User: How can an antibody cover a site that mixes greasy strand and helix surfaces with charged loops? The target is a DUF1795 domain-containing protein from a Deltaproteobacteria bacterium.

Target sequence: MVALALALLIAFPNTKATLELPDGWKQLERPTLVAAYESPGGALLAVTRTQVPNSDAWRTKKRDTYVAEVARGALASAKGAKETARKLGDANGVPTLDLELRRPDGSIIVLRYLLFRTYALALAIELPKGTDVSRAHAIARSFAPPKPE

Starting antibody Fv, numbered sequentially along each chain: VH: QVQLQQSGPGLVKPSQTLSLTCGISGDSDDRSRIFDNWLRQSPSRGLEWLGRTVSFFIPSNDYAVSMKSRITINPDTSRNQFSLQLNSVTPEDTAVYYCARVEDPIFSRKLVIVDVWGRGTLVTVSS VL: QSVLTQPPSASGTPGQRVTISCSGSSSNIGSYTVNWYQQVPGKPPKLLIYYNNKRPSGVSDRFSGSKSGTSASLAISGLQSEDEADYYCEAWDNSLNGEVFGGGTKLTVL

This is the structural model for those sequences.
């Protein structure tokens, strides 16, 4: 029994996505973002919304080409980072892309994209050097649209 | 501090392509969302946003609907600059052109947006 | 013609409070944050207010912004001669897929 480890289900205004966030994360004021949070351990979580170039391409183009374009963009946003993990998926009918990037300074970025028809939601978690990445991936996997029913 | 330096010709003939470059110098926050914009200003049209590049998560270009058929904005990270090309210009494209950078801290502990403008380049479109 | 509507001019005397209005629609100010810019003749615009009511470093607290519905307002208290400039409001517009500006307000300090 670990009652104090309850995750808080968070719904994001003007989107259909939810996130299960562990207790102790504080909301940050970041007006250009859908939401932002900081963990007790200094991890930062950001949710953003953006129009994806060729957003319908995920459904009509070769998947590998589209994924490469998205991953290239993520790397351009993270100075000198290298991609260290990638997973394609589907969450309740919405295509997903999960990435792990590692910066030269040892910090880690865990990314999850929800690729809606005309826009994307991107969740990003930046972890300090030496932080256990497995928790960040678990949080990222909870970022999903609601189930159909 | 980030500084912007504009370059490009001040006179362009009708039907040709206007090309401008914006150089970027100074220290930039590497944990910010970067927007590199082109704008212009004329007495008849006032201040107009033309478009931008966005470098965060999913790189993209946003172009004003009125410009979308004629405009290209290209980042050049190797030269630390970004450019504007506007095709098929007419005298109505005569204006002072500005580049501007917005740095929006995402993973930075700073909460303050950086907003920096170039000095402007008068471009006259005339025979 | 500007998507956002501002009065073309405003005036005040030193020490007064002046407000400049900006009127938009649900596709811009009604849905998105408002920025304000100050422009001195011969220079580029300078960001004065962002996210409706926040000031960048180096901007005096005499400047304040507010937003209500589809309208926004810039207030300048303790008016000074160096406040004489053009002032522009700006917001994202979803229907035009871009940033839109007001036509500008020329502020005269008498």
């Amino acid at each position: 029994m670990v009652a104090l480890a309850l995750a808080l289900l968070i719904a994001f205004p003007n989107t259909k996505a939810t996130l299960e966030l562990p207790d102790g994360w504080k909301q940050l004021e970041r007006p250009t973002l859908v939401a932002a949070y900081e963990s007790p351990g200094g991890a930062l979580l950001a949710v953003t919304r953006t129009q994806v170039p060729n957003s319908d391409a995920w459904r009509t183009k070769k998947r590998d080409t589209y994924v490469a374009e998205v991953a290239r963009g993520a790397l351009a946003s993270a100075k000198g980072a290298k991609e260290t993990a990638r997973k394609l998926g589907d969450a309740n009918g919405v295509p997903t892309l999960d990435l792990e990037l590692r910066r030269p300074d040892g910090s880690i970025i865990v990314l999850r994209y929800l690729l809606f028809r005309t826009y994307a939601l991107a969740l990003a978690i930046e972890l300090p050097k030496g932080t256990d990445v497995s928790r960040a991936h678990a949080i990222a996997r909870s970022f999903a649209p609601p189930k159909p029913e | 501090q980030v500084q912007l330096q504009q370059s490009g010709p001040g006179l362009v003939k009708p039907s040709q392509t206007l090309s401008l470059t914006c150089g970027i110098s100074g220290d930039s926050d590497d944990r910010s969302r970067i927007f590199d914009n082109w704008l212009r200003q004329s007495p008849s049209r006032g201040l107009e946003w033309l478009g931008r590049t966005v470098s965060f998560f999913i790189p993209s270009n946003d172009y004003a609907v009125s410009m979308k058929s004629r405009i290209t904005i290209n980042p050049d990270t190797s030269r630390n600059q970004f450019s504007l090309q506007l095709n098929s210009v007419t005298p109505e494209d005569t204006a002072v052109y500005y580049c501007a950078r917005v740095e929006d801290p995402i993973f930075s502990r700073k909460l303050v947006i950086v907003d920096v403008w170039g000095r402007g380049t008068l471009v006259t479109v005339s025979s | 013609q500007s998507v956002l509507t501002q009065p073309p001019s405003a005036s005040g005397t030193p020490g007064q409070r002046v407000t400049i209005s900006c009127s938009g629609s649900s596709s811009n100010i009604g849905s998105y944050t408002v920025n304000w810019y100050q422009q001195v003749p011969g220079k580029p615009p300078k960001l004065l207010i962002y996210y409706n009511n926040k000031r960048p470093s180096g901007v005096s607290d005499r400047f304040s912004g507010s937003k209500s519905g589809t309208s926004a307002s810039l207030a300048i208290s303790g008016l000074q001669s160096e406040d004489e400039a053009d002032y522009y409001c700006e917001a994202w517009d979803n229907s035009l897929n871009g940033e839109v500006f007001g036509g500008g307000t020329k502020l005269t300090v008498l």

Model: It has to bury nonpolar surface without stranding charges. All structures and binding effects here are inferred by computation, not observed.

User: The first trial puts leucine in place of light Asn97, which grazes target Gln51. What happens?

Model: The swap is predicted to be neutral. Leucine also only brushes Gln51, so this position probably contributes little. The starting design remains the parent.

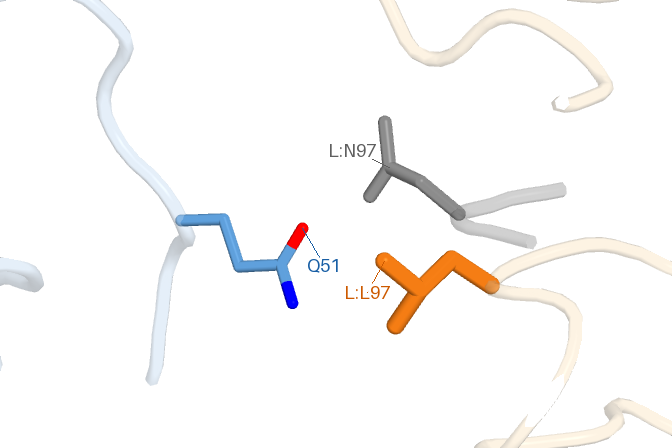
Leucine in place of light Asn97 near target Gln51, with old side chains gray, new ones orange and target residues blue. These views use one predicted model apiece and draw its polar contacts as dashes; the description keeps to bonds found in a majority of the models.

User: What about aspartate in place of heavy Pro105, which skims target Arg30?

Model: Predicted affinity is lower. Aspartate finds no steady partner, and heavy Arg31 loses contacts, including its salt bridge to target Asp105. Proline may help shape CDR-H3.

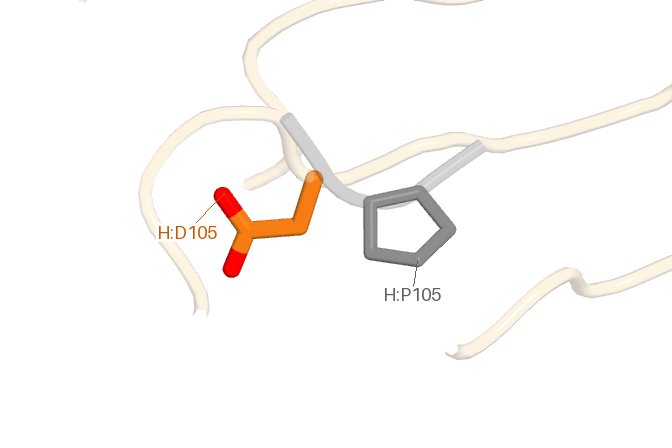
Aspartate in place of heavy Pro105, with no target residue near enough to draw.

User: And isoleucine in place of both heavy Leu111, which rests on target Arg30, and heavy Val112, which has no lasting target contact?

Model: This pair outperforms in silico and becomes the parent. Heavy Ile111 lies against target Glu29 and Pro31, while heavy Ile112 stays clear. Heavy Asp104 gains a salt bridge to target Arg30. Branching near the backbone may steady the loop, but neither swap can be credited alone.

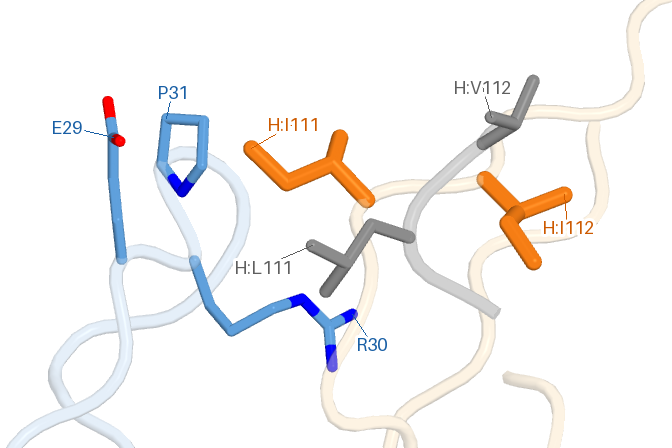
Isoleucine in place of heavy Leu111 and Val112, near target Glu29, Arg30 and Pro31.

User: Heavy Pro105 now hydrogen-bonds through its backbone to target Arg30. How does aspartate in its place fare here?

Model: It is predicted to bind far worse, with no reliable docked arrangement. Both aspartate trials suggest that proline's rigidity is worth more than a negative charge near that arginine.

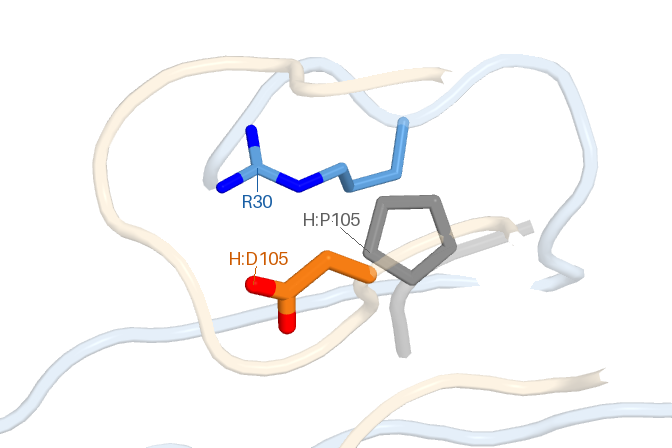
Aspartate in place of heavy Pro105, beside target Arg30.

User: Take glutamate in place of heavy Phe107 and leucine in place of heavy Arg109. The ring contacts target Leu44, Ala124 and Glu126, among others, and the arginine pairs with target Glu38.

Model: Predicted affinity is much lower, and the model cannot place the antibody convincingly. Putting an acid on a greasy patch beside Glu126 could be costly, as could removing the salt bridge.

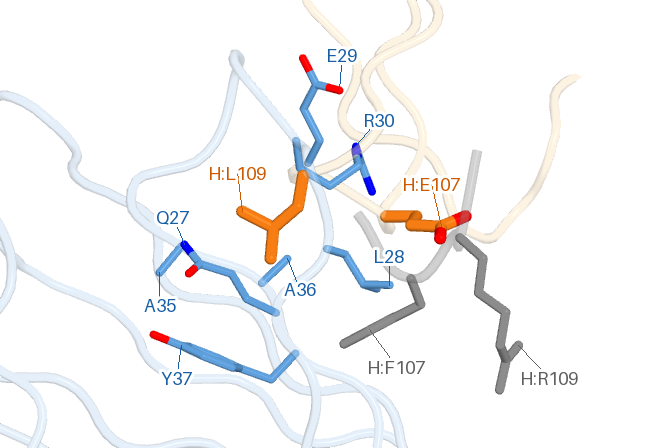
Glutamate in place of heavy Phe107 and leucine in place of heavy Arg109, overlaid on the parent's pose near target Glu29, Arg30 and Tyr37.

User: What of tryptophan in place of heavy Asp104, which pairs with target Arg30 and hydrogen-bonds to target Thr32?

Model: It underperforms in silico. Tryptophan keeps a bond to Thr32 and reaches target Pro31, but cannot form the salt bridge. Heavy Phe57 also loses its backbone bond to target Ala74, so the bulk may disturb the wider fit.

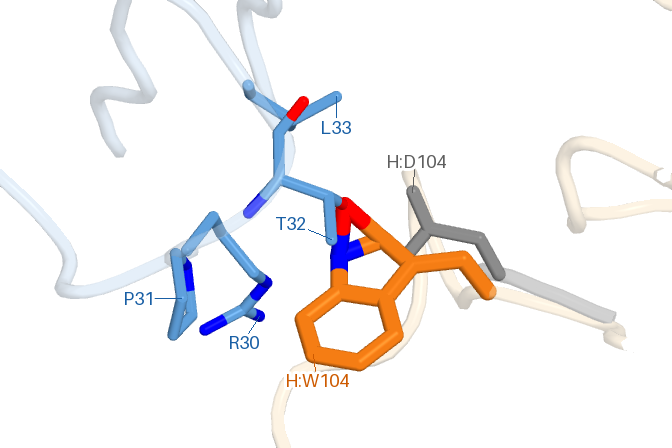
Tryptophan in place of heavy Asp104, near target Arg30, Pro31 and Thr32.

User: Suppose we put leucine in place of that same Asp104, and valine in place of heavy Ile111, which touches target Glu29 and Pro31.

Model: The pair is predicted to be strongly deleterious, leaving the binding geometry uncertain. Leucine's side chain cannot hydrogen-bond and valine offers less surface; either could matter.

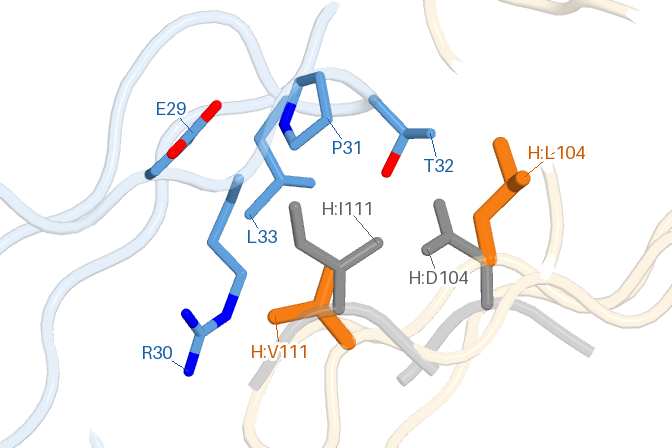
Leucine in place of heavy Asp104 and valine in place of heavy Ile111, along target Glu29 to Leu33.

User: How about arginine in place of heavy Ile58, which sits on target Val70 and Tyr113, with glutamate in place of light Tyr51, which covers target Pro31?

Model: That design is predicted to bind much worse, and no trustworthy complex emerges. Both swaps bring charge onto largely nonpolar contacts, a plausible penalty, though their shares are unknown.

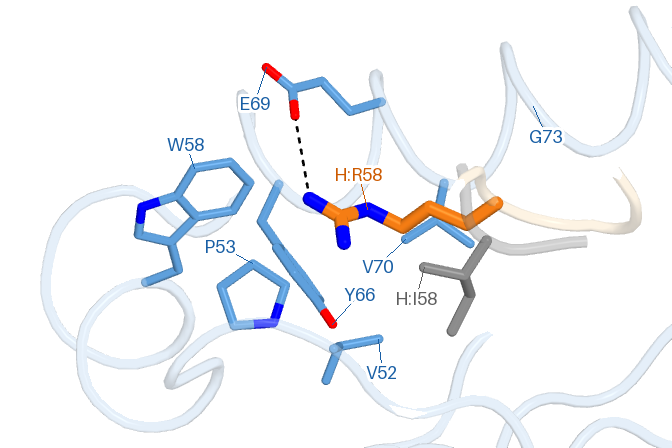
Arginine in place of heavy Ile58, near target Val52, Pro53 and Val70.

User: Heavy Arg33 hydrogen-bonds to the backbone of target Thr32. What does threonine in its place do?

Model: It lowers predicted affinity. Threonine makes no stable contact, probably being too short, and heavy Asp104 loses some contact with the same target loop.

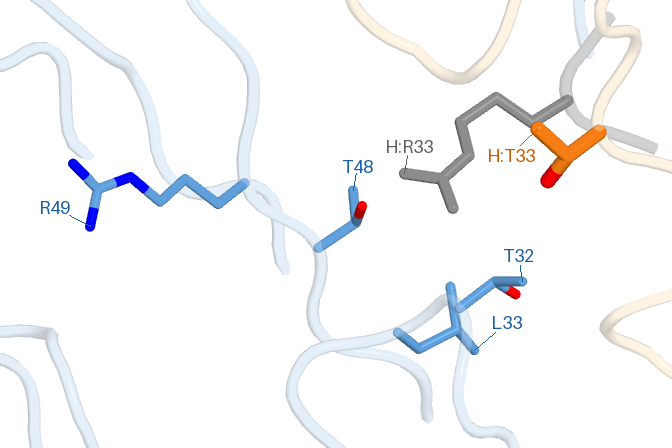
Threonine in place of heavy Arg33, near target Thr32, Leu33 and Thr48.

User: Consider leucine in place of heavy Phe56, which brushes target Gly73 and Ser77, plus glycine in place of heavy Ser108, whose backbone bonds to target Arg30.

Model: Together they underperform in silico. Leucine settles against Ser77 and glycine keeps the backbone bond, but heavy Asp104 and Ile111 each lose a packing contact. Glycine may loosen CDR-H3, though the swaps are not separated.

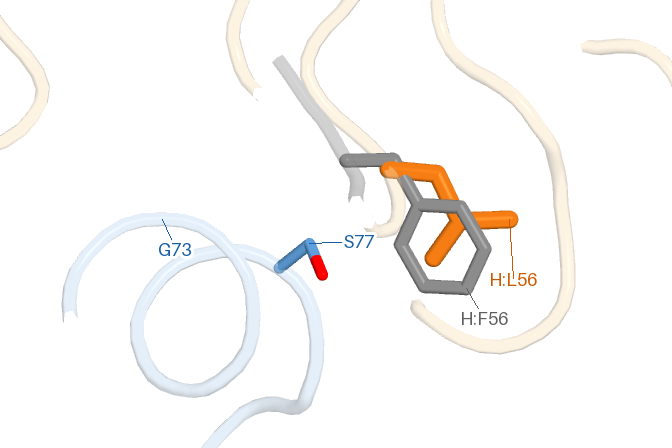
Leucine in place of heavy Phe56, beside target Gly73 and Ser77.

User: And asparagine alone in place of heavy Ser108, at that contact with target Arg30?

Model: This is predicted to be deleterious. The backbone bond survives, and heavy Arg109 gains one to Arg30, while heavy Pro105 loses its own and heavy Asp104 loses its salt bridge. These exchanges leave the cause unclear.

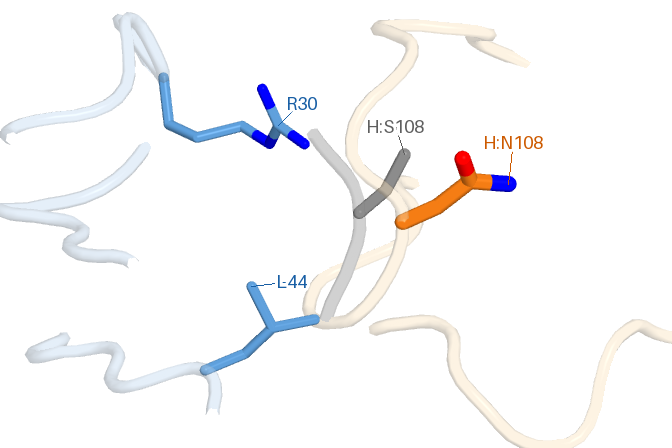
Asparagine in place of heavy Ser108, near target Arg30 and Leu44.

User: What about arginine in place of the same serine?

Model: Predicted affinity is higher, and this becomes the parent. The backbone bond persists, and heavy Arg31 regains a hydrogen bond to target Ser107. Several other shifts match asparagine's, including the lost salt bridge, so the contacts do not clearly explain the gain.

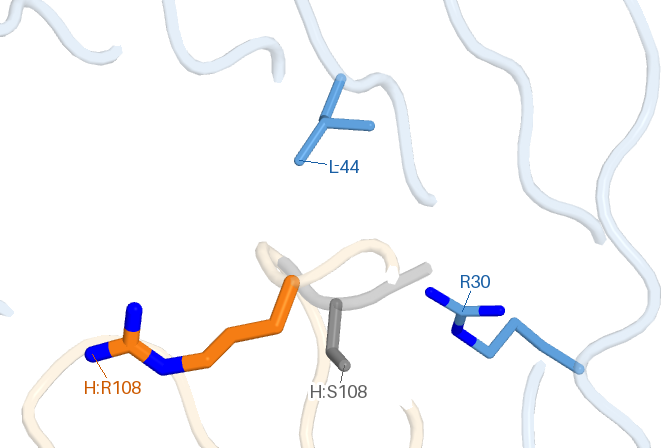
Arginine in place of heavy Ser108, near target Arg30 and Leu44.

User: Heavy Asp30 now pairs with target Arg103 and touches target Lys79, while heavy Ile111 leans on target Arg30. What follows from serine in place of Asp30 and leucine in place of Ile111?

Model: The design is predicted to bind worse. The antibody shifts, serine only grazes target Ser77 and Lys79, and leucine meets target Pro31. The missing charge pair may contribute, but so may the leucine.

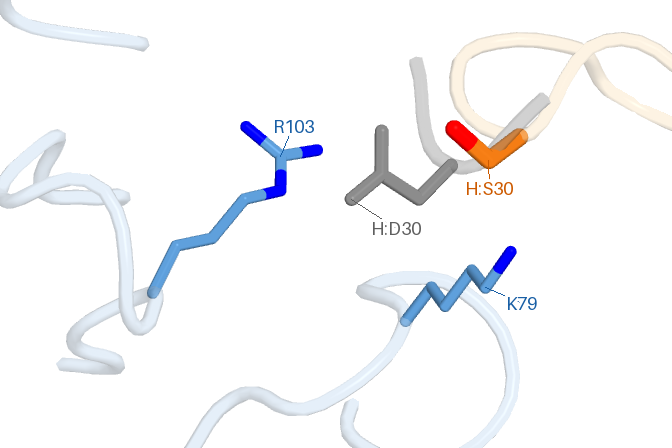
Serine in place of heavy Asp30, near target Lys79 and Arg103.

User: What if leucine in place of heavy Ile111 comes with glutamine in place of heavy Arg33, the partner of target Thr32's backbone?

Model: That combination underperforms in silico. Leucine still contacts target Arg30, but glutamine drops the hydrogen bond and merely skims target Leu33 and Thr48. As with threonine, arginine's reach may be missed, although this trial does not isolate it.

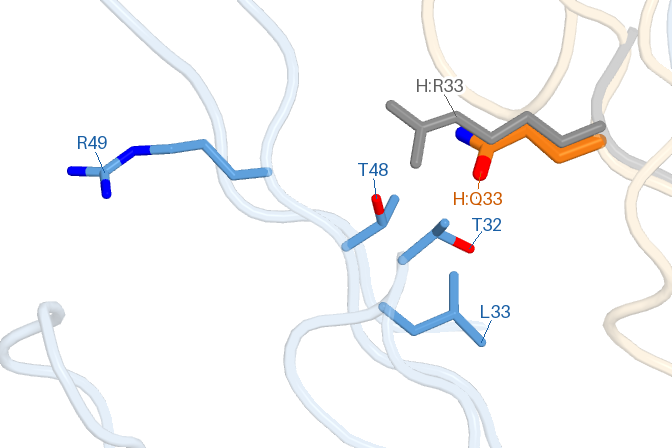
Glutamine in place of heavy Arg33, near target Thr32, Leu33 and Thr48.

User: How does serine in place of heavy Asp30, target Arg103's partner, fare with phenylalanine in place of light Tyr51, which lies on target Pro31 and Thr32?

Model: Predicted affinity is lower. The ring keeps both contacts, while serine gives up the salt bridge. Either swap could be responsible.

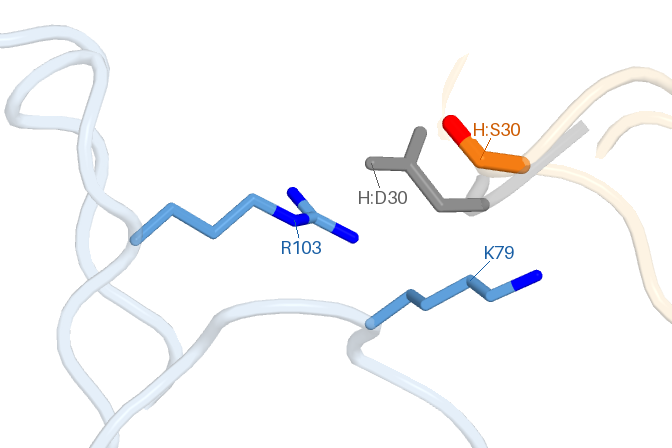
Serine in place of heavy Asp30, beside target Lys79 and Arg103.

User: And phenylalanine in place of light Tyr51 by itself?

Model: It is predicted to be deleterious, so the previous loss cannot simply be assigned to serine. Packing on target Pro31 and Thr32 is unchanged. The hydroxyl seems useful, for reasons the contacts do not reveal.

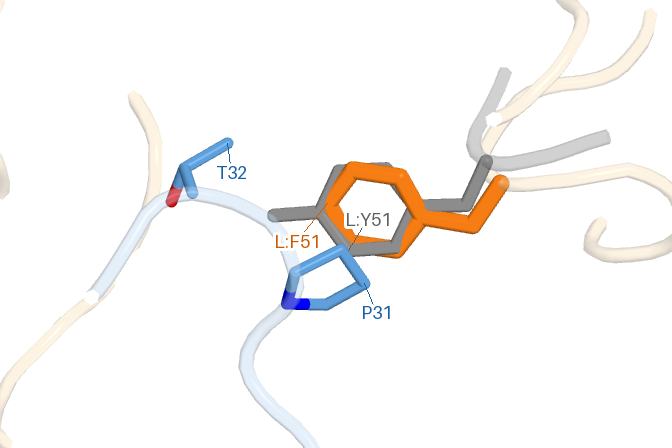
Phenylalanine in place of light Tyr51, against target Pro31 and Thr32.

User: What about serine in place of heavy Asp30, again at target Arg103, with leucine in place of heavy Phe57, whose ring contacts target Leu111, Tyr113, Ala122 and Ala124?

Model: This is predicted to bind far worse. Serine keeps a backbone bond to Arg103 but no salt bridge. Leucine retains backbone bonds to target Ala74 and Ser77, yet no longer reaches Leu111 or Ala124. The other designs with this serine suffer less, suggesting an underfilled hydrophobic patch, though leucine is never tested alone.

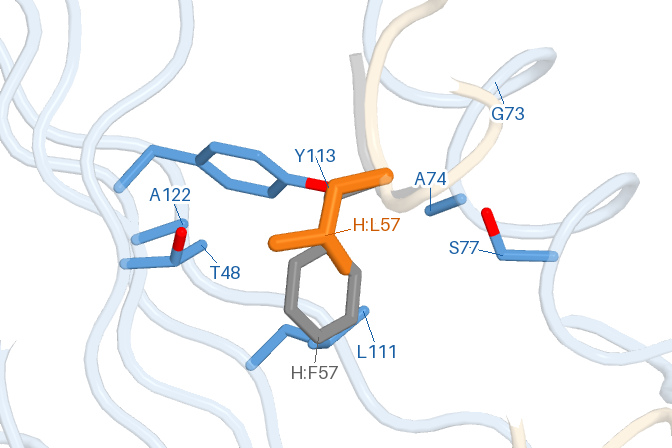
Leucine in place of heavy Phe57, near target Ala74, Leu111, Tyr113 and Ala122.

User: Which design comes out best overall?

Model: The one with arginine in place of heavy Ser108 and isoleucine in place of heavy Leu111 and Val112. It is predicted to bind far better than the start, with moderate confidence in the modelled interface.

Its sequence: VH: QVQLQQSGPGLVKPSQTLSLTCGISGDSDDRSRIFDNWLRQSPSRGLEWLGRTVSFFIPSNDYAVSMKSRITINPDTSRNQFSLQLNSVTPEDTAVYYCARVEDPIFRRKIIIVDVWGRGTLVTVSS VL: QSVLTQPPSASGTPGQRVTISCSGSSSNIGSYTVNWYQQVPGKPPKLLIYYNNKRPSGVSDRFSGSKSGTSASLAISGLQSEDEADYYCEAWDNSLNGEVFGGGTKLTVL

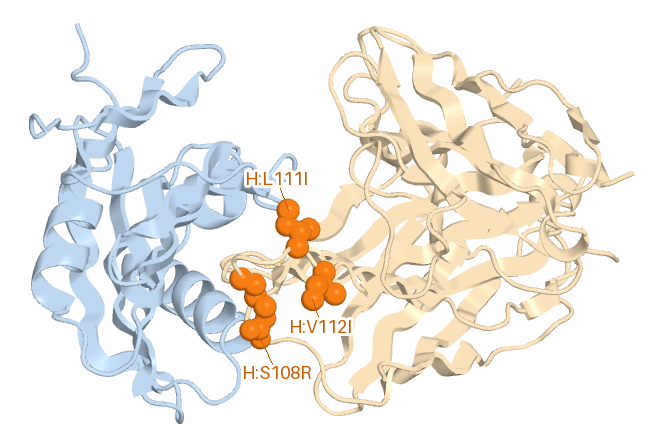
The whole final complex, with the target pale blue, the antibody pale orange and the changed side chains as orange spheres.

User: So what does this target want from a binder?

Model: The predictions favor a hydrophobic center, with aromatic rings at heavy 57 and 107 over the target's strands and isoleucine at heavy 58 against target Val70 and Tyr113. Around it, heavy Asp30, Arg31 and Arg109 meet opposite charges at target Arg103, Asp105 and Glu126, and Glu38, respectively. Most evidence for these positions comes from paired swaps or contacts alone.

Along the target loop from Arg30 to Thr32, they favor heavy Arg33's long hydrogen-bond donor, a small polar aspartate at heavy 104, rigid heavy Pro105, heavy Arg108 and light Tyr51 with its hydroxyl, supported by the isoleucine pair at heavy 111 and 112. They disfavor charge on the nonpolar contacts, a smaller side chain at heavy 33 or 57, and bulky or greasy replacements for heavy Asp104.